The starting design was an 88-residue minibinder that lay against its target, a Pop8-like domain protein of ribonucleases P/MRP from the fungal family Strophariaceae, using its second and third helices.

Target sequence: MQTTFLKAENFYFRLKVAPPTKNDLAIRKTIADALSQSFGQTSAATFLDILWTSEDGKECVIRVQRGDATKVAAALASWKELPRLSVSNESAFLPSILPTNGGL

Starting binder: DDDEIDELAKEFFKELEEIVDGKIGKMDNSNPNSKERKKLLRIMLRVIKEEVEDKLRKIKKEHDPHKREELIEEFRALIILFIRMLKQ

Co-folded model of the target and the binder:
């Protein structure tokens, strides 16, 4: 695996949201609750930036610090309450998870 | 030289904006999905600029010539990757 000295400081998740949820505060609270449930209450304060939420509320793209990516992924995978948040794509490199030609 | 990497970044930002403007110009404005796709492309443009500017700042702060050259090489590779992905 090739290491880079320009370490990516951010990591991006594209999430499917079920049931559809447009409210950024609701999505933010869900992720905070998932982190708290899996890793304790102080993890609820993990930096989270919601970059985009689809018009139908079925998807969003979030940004976290790279060092938190594994923790966030694990918390979401363990979260069994509604709304469900499932990772459809993830990368330190934003263009690889955003549709540029045919979809959103 | 900081002037050289600044000029490389300027050329990249110009090309990036041209690619994004081209994609937006090709969209059918009567399609409601076009508005959301434009918004997503503009968000991507903003985030890519932020990442490139952050890496540029790190290169300028690096005083070890070997590490600095490695950072410049990674910067060039990152720019090429962004351009390639956006043209897909």

Helix 2 crossed the target's strands, placing Leu40, Ile43, Met44 and Val47 on a hydrophobic surface that included the target's Leu51, Trp52 and Leu94, with polar contacts on either side. Helix 3 reached the target's Phe5 and Leu6, in the N-terminal loop, and its Phe93 and Pro95. All structures and binding effects here were predicted from computer models, and none was measured.

## Step 1: Val47 and Lys58

The binder received Val47→Ser/Lys58→Pro, and the predicted outcome was a steep decline in binding. Val47 had nestled against the target's Tyr12, Leu51 and Leu94, while Lys58 had formed a salt bridge with the target's Glu9. The variant could not be placed with confidence. Serine gives up hydrophobic surface and proline disrupts helices, so either swap could have been responsible.

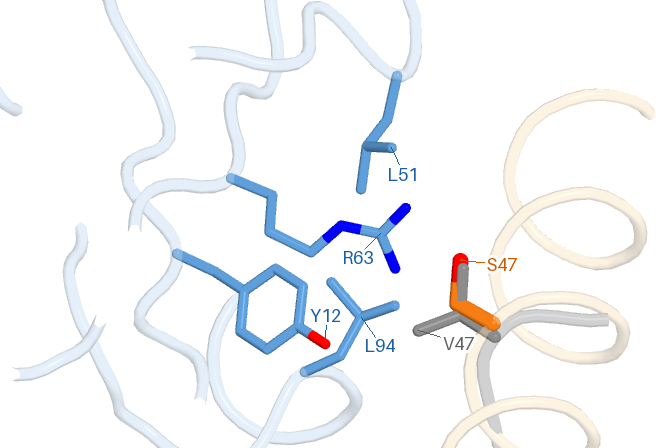
Val47→Ser near the target's Tyr12, Leu51, Arg63 and Leu94, with the old side chain in gray, the new one in orange and target residues in blue. Each close-up shows one of several predicted models, with close polar atoms joined by dashes; the text follows the consensus of the predictions, so the two can differ.

## Step 2: Glu70 and Gln88

With Glu70→Trp/Gln88→Ser, predicted affinity stayed about where it was. On helix 3, tryptophan leaned on the target's Thr4, whereas glutamate had touched Phe5. The terminal serine only grazed the target's Gly102, and the binder's Leu40 lost touch with the target's Leu98.

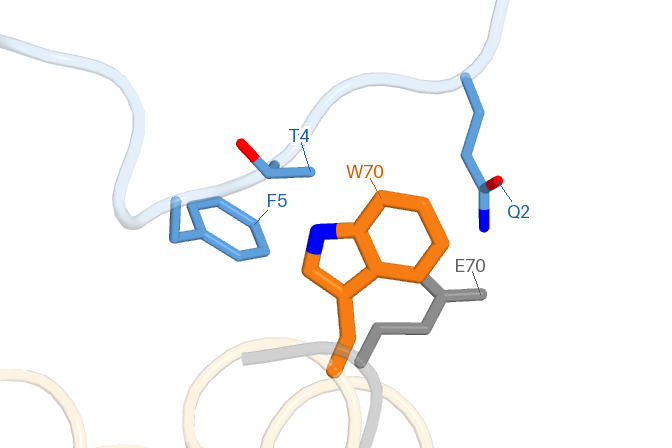
Glu70→Trp beside the target's Gln2, Thr4 and Phe5.

## Step 3: Glu70

Glu70→Asp was likely neutral for binding, relative to the best design so far, still the starting one. The shorter side chain no longer reached the target's Phe5, suggesting that this contact contributed little.

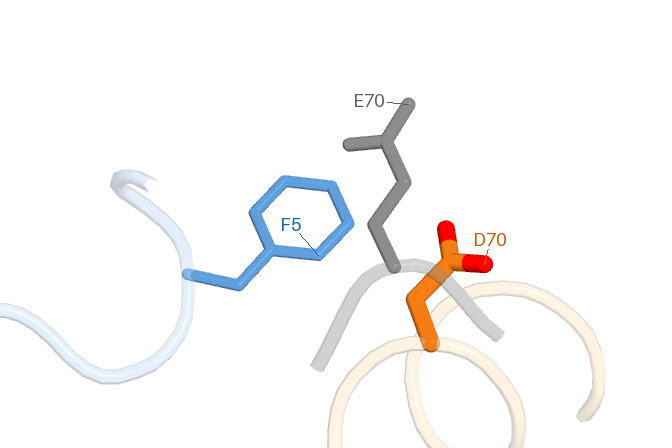
Glu70→Asp with the target's Phe5.

## Step 4: Glu36

The Glu36→Met variant was expected to bind more weakly. On helix 2, Glu36 had rested against the target's Trp52, Ser54 and Glu55 and hydrogen-bonded to the backbone of that Glu55. Methionine removed a repulsion between the two glutamates, yet gave no reliable pose. The hydrogen bond may have mattered more than the charge clash.

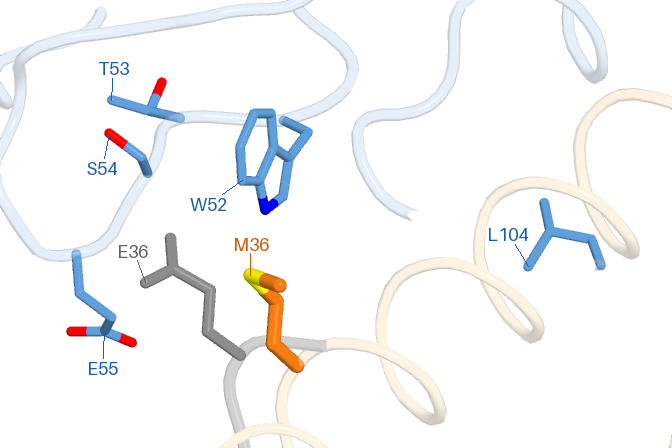
Glu36→Met near the target's Trp52, Ser54 and Glu55.

## Step 5: Leu40 and Lys55

There was reason to expect that Leu40→Gln/Lys55→His made binding much weaker. Leu40 had sat against the target's Trp52 and Leu98, and Lys55 had lain along the target's Leu6, hydrogen-bonding to its backbone. The variant's placement was uncertain. A polar amide on a greasy patch and histidine's shorter reach were both plausible causes.

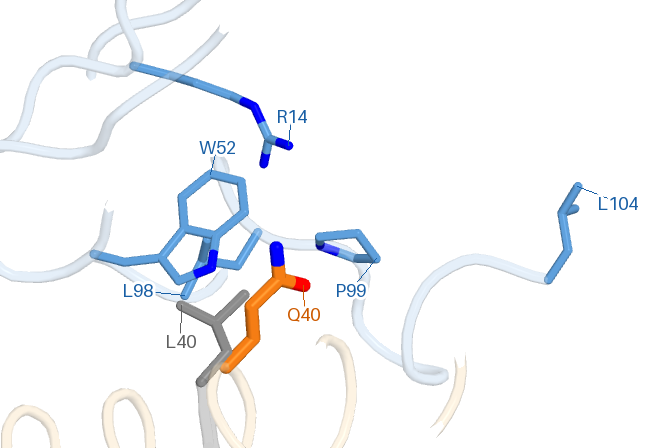
Leu40→Gln with the target's Trp52, Leu98 and Pro99.

## Step 6: Leu40 and Ile43

It seemed that Leu40→Ser/Ile43→Met left predicted affinity lower. Both original residues had covered the target's Trp52, with Ile43 also touching the target's Leu51. No dependable pose emerged. Serine probably left that surface poorly covered, though the methionine's share could not be separated.

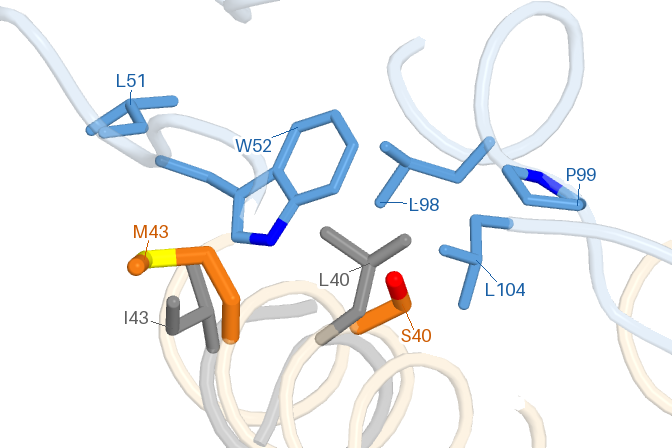
Leu40→Ser/Ile43→Met, laid onto the earlier design's pose, near the target's Leu51, Trp52 and Leu98.

## Step 7: Ile59

The swap was Ile59→Phe, and the modelled result was a decline in binding. Ile59, on helix 2, had made no lasting contact with the target, and the variant had no trustworthy pose, so contacts did not explain the loss.

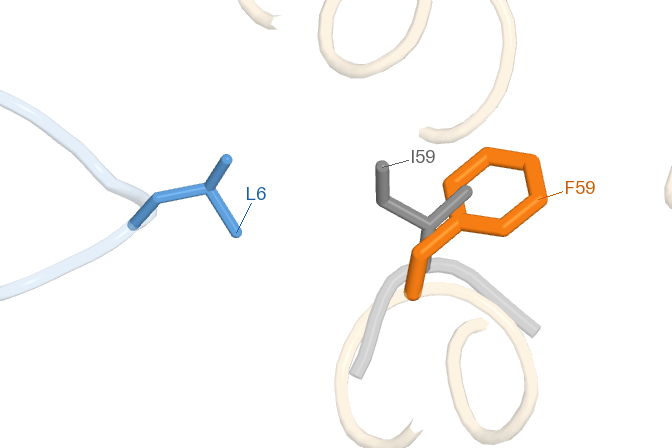
Ile59→Phe, laid onto the earlier design's pose, beside the target's Leu6.

## Step 8: Leu78

With Leu78→Met, computed affinity held roughly steady. This helix 3 position exchanged the target's Phe93 for its Phe5. The binder's Glu74 gained a salt bridge with the target's Lys7, but the binder's Lys55, Leu71 and Glu74 all stopped packing against the target's Leu6. Gains and losses apparently cancelled.

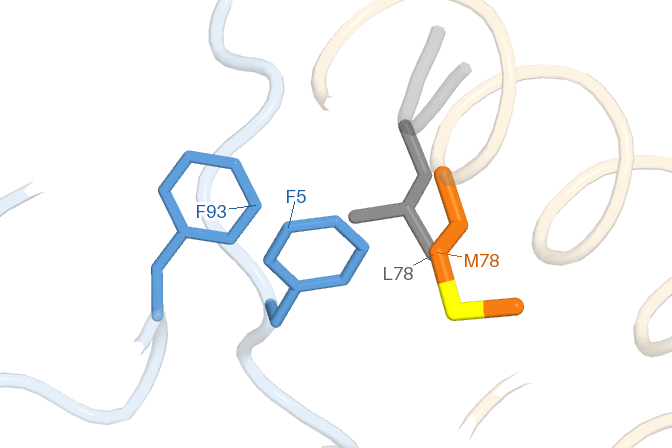
Leu78→Met with the target's Phe5 and Phe93.

## Step 9: Glu51

Glu51→Pro was predicted to be highly detrimental to binding. Glu51 had pressed against the target's Tyr12 and hydrogen-bonded to it, and the variant found no convincing pose. Proline could not supply that bond and may also have bent helix 2.

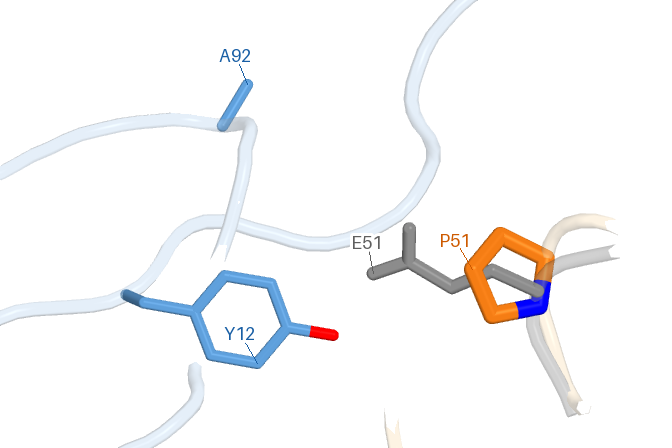
Glu51→Pro, laid onto the earlier design's pose, near the target's Tyr12 and Ala92.

## Step 10: Glu51 again

The Glu51→His variant would presumably bind far more weakly than the best design so far. It too lacked a reliable pose. Histidine fits a helix better than proline and can form hydrogen bonds, which pointed to something specific in glutamate's pairing with the target's Tyr12.

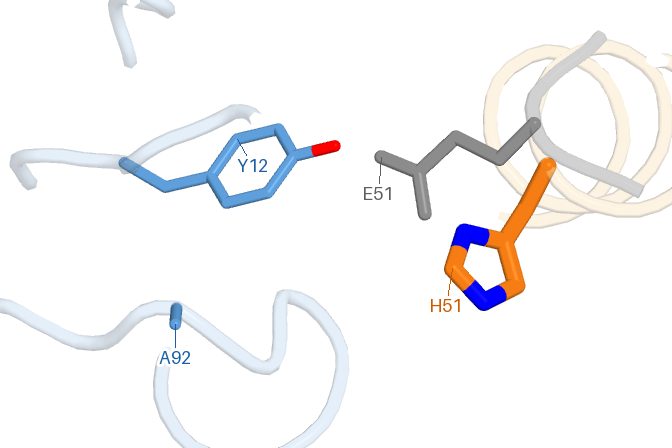
Glu51→His near the target's Tyr12 and Ala92.

## Step 11: Another swap at Glu51

Glu51→Trp was expected to make binding much weaker. Again the complex could not be modelled confidently, even with a large ring available to meet the target's Tyr12. All three replacements had removed a carboxylate, a good acceptor for a tyrosine hydroxyl, and that was the simplest shared explanation.

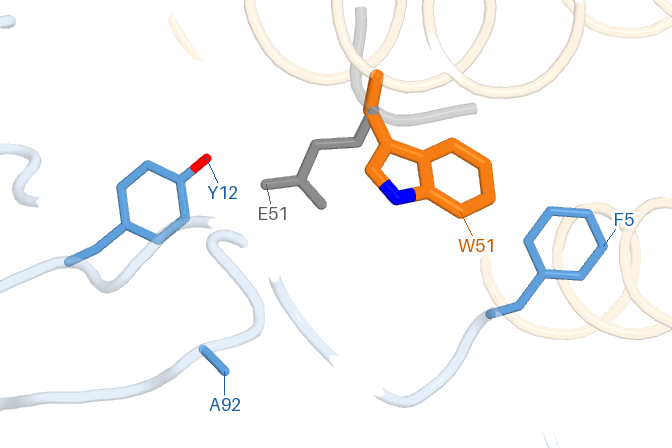
Glu51→Trp with the target's Phe5, Tyr12 and Ala92.

## Step 12: Back to Glu36

Glu36→Asp appeared to leave predicted affinity higher, and this became the best design so far. Aspartate kept the same contacts with the target's Trp52, Ser54 and Glu55, including the backbone hydrogen bond and the nearby like charge, so these did not explain the gain. Unlike methionine it retained the carboxylate, perhaps holding it in place with less flexibility than glutamate.

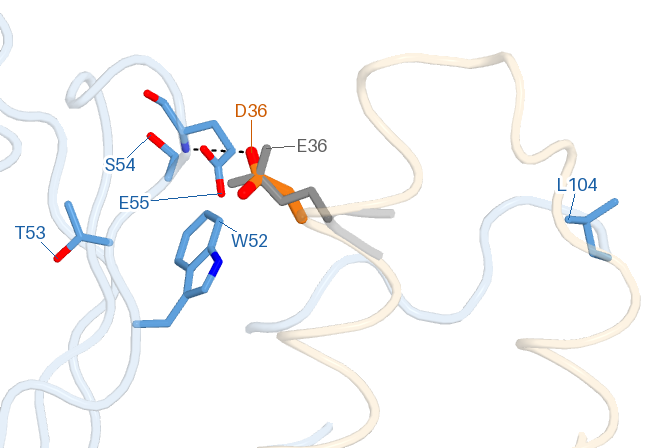
Glu36→Asp beside the target's Trp52, Ser54 and Glu55.

## Step 13: Asp54

Asp54→Glu was added to the Asp36 design, with essentially no change in predicted binding. Aspartate had stayed clear of the target, while the longer glutamate approached the like-charged Glu9 there. The binder's Lys55 picked up the target's Phe5, and its Met44 let go of the target's Leu94. The swap was not kept.

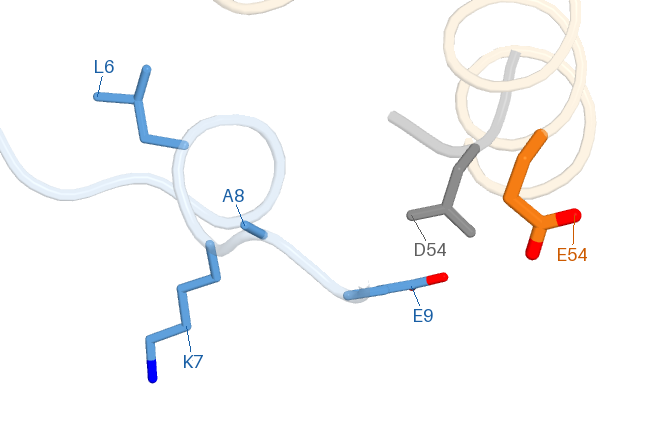
Asp54→Glu near the target's Lys7, Ala8 and Glu9.

## Step 14: Leu40

With Leu40→Ile, modelled affinity fell. In the Asp36 design, leucine touched the target's Trp52 and Pro99, whereas isoleucine touched Trp52 and Leu98. Since the two are equally large and similarly hydrophobic, shape probably mattered: isoleucine branches closer to the backbone and may have fitted less snugly.

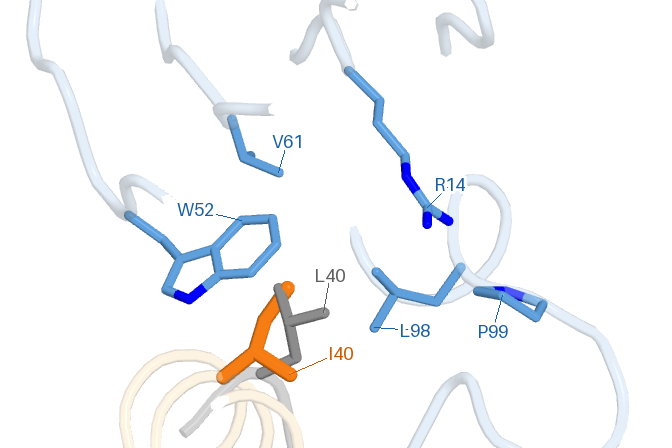
Leu40→Ile with the target's Trp52, Leu98 and Pro99.

## Step 15: Lys26 and Leu81

Lys26→Arg/Leu81→Arg was likely beneficial for predicted binding, and both swaps were carried forward. Position 26, on helix 1, made no steady contact with the target before or after. On helix 3, Arg81 lay against the target's Phe93, as leucine had. Arginine can pair favorably with an aromatic ring, but neither swap was tested alone, so the credit could not be assigned.

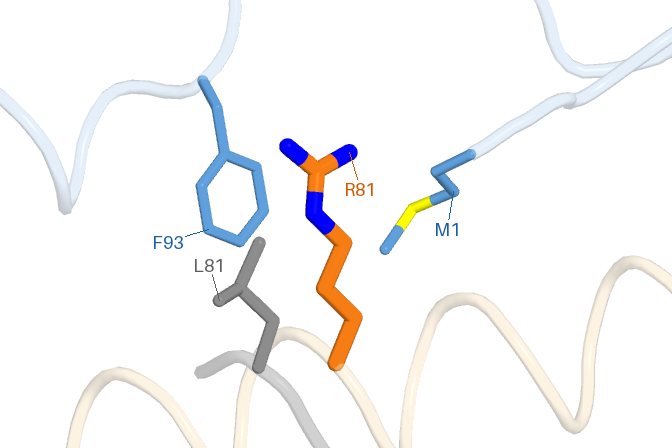
Leu81→Arg beside the target's Met1 and Phe93.

## Step 16: Leu71

The Leu71→Met variant was expected to bind more strongly, and it became the best design so far. In the preceding design, Leu71 had touched only the target's Phe5, but methionine reached Leu6 as well. The binder's Ile59, Glu70 and Glu74 also gained contacts with the target's Leu6, Phe5 and Thr4, respectively. The longer, flexible side chain may have helped this loop settle against the binder.

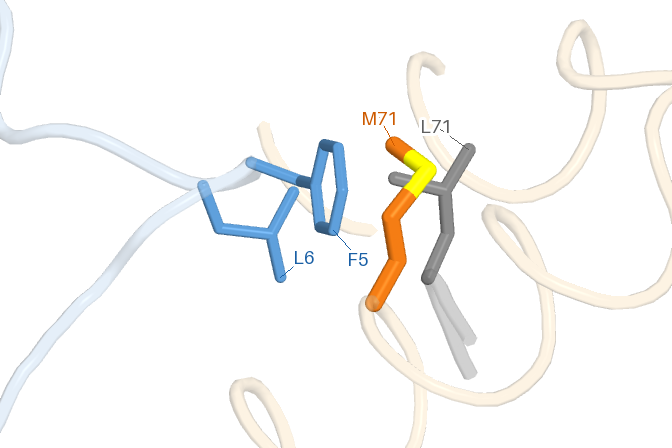
Leu71→Met with the target's Phe5 and Leu6.

## Step 17: Asp36 and Arg81

There was reason to expect that Asp36→Ser/Arg81→Ile made binding far weaker. In place of aspartate's contacts with the target's Trp52, Ser54 and Glu55, Ser36 made only a backbone hydrogen bond to Trp52. Ile81 lost the target's Phe93. The binder's Lys55 and Ile59 also released the target's Leu6, and Lys55 lost a hydrogen bond to the backbone of the target's Lys7. Either swap could have caused this widespread loosening.

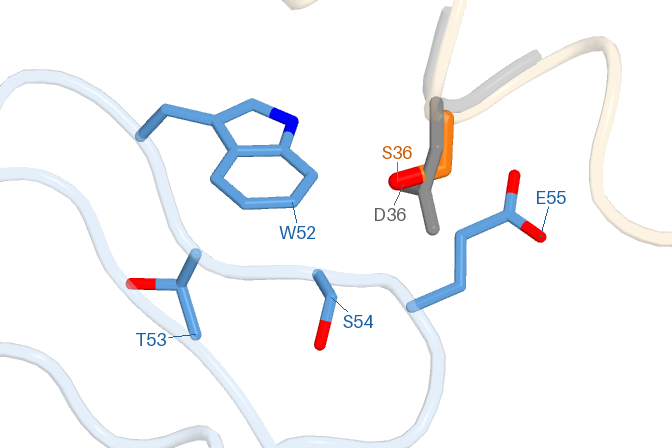
Asp36→Ser near the target's Trp52, Ser54 and Glu55.

## The resulting design

The best design overall came from step 16 and carried Lys26→Arg/Glu36→Asp/Leu71→Met/Leu81→Arg. It was predicted to bind far better than the starting design, with a confidently modelled interface.

Final binder: DDDEIDELAKEFFKELEEIVDGKIGRMDNSNPNSKDRKKLLRIMLRVIKEEVEDKLRKIKKEHDPHKREEMIEEFRALIIRFIRMLKQ

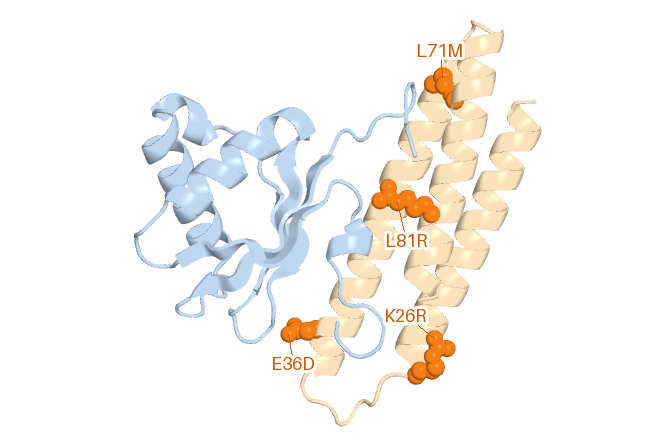
The whole final complex, with the target in pale blue, the binder in pale orange and side chains that differ from the start as orange spheres.

## What this target wants

The predictions favored a hydrophobic stripe on binder helix 2, made of Leu40, Ile43, Met44 and Val47, covering the target's Leu51, Trp52, Leu94 and Leu98. Leucine outdid isoleucine at position 40. Beside that stripe, they favored two acidic hydrogen-bond partners: Asp36 for the backbone of the target's Glu55, and Glu51 for the target's Tyr12. The binder's Glu50 and Lys58 formed salt bridges with the target's Arg63 and Glu9, though neither was tested alone.

On helix 3, the models preferred methionine at 71, which joined the binder's Lys55, Ile59 and Glu74 in holding the target's N-terminal loop. Arg81, favored together with Arg26, covered the target's Phe93 alongside the binder's Phe82 and Met85. Binder positions 54, 70, 78 and 88 tolerated the swaps tried without gaining from them.

The predictions argued against losing the carboxylate at binder position 36 or 51, putting phenylalanine at 59, and, on the evidence mostly of paired swaps, introducing polar residues into the hydrophobic stripe or proline into helix 2.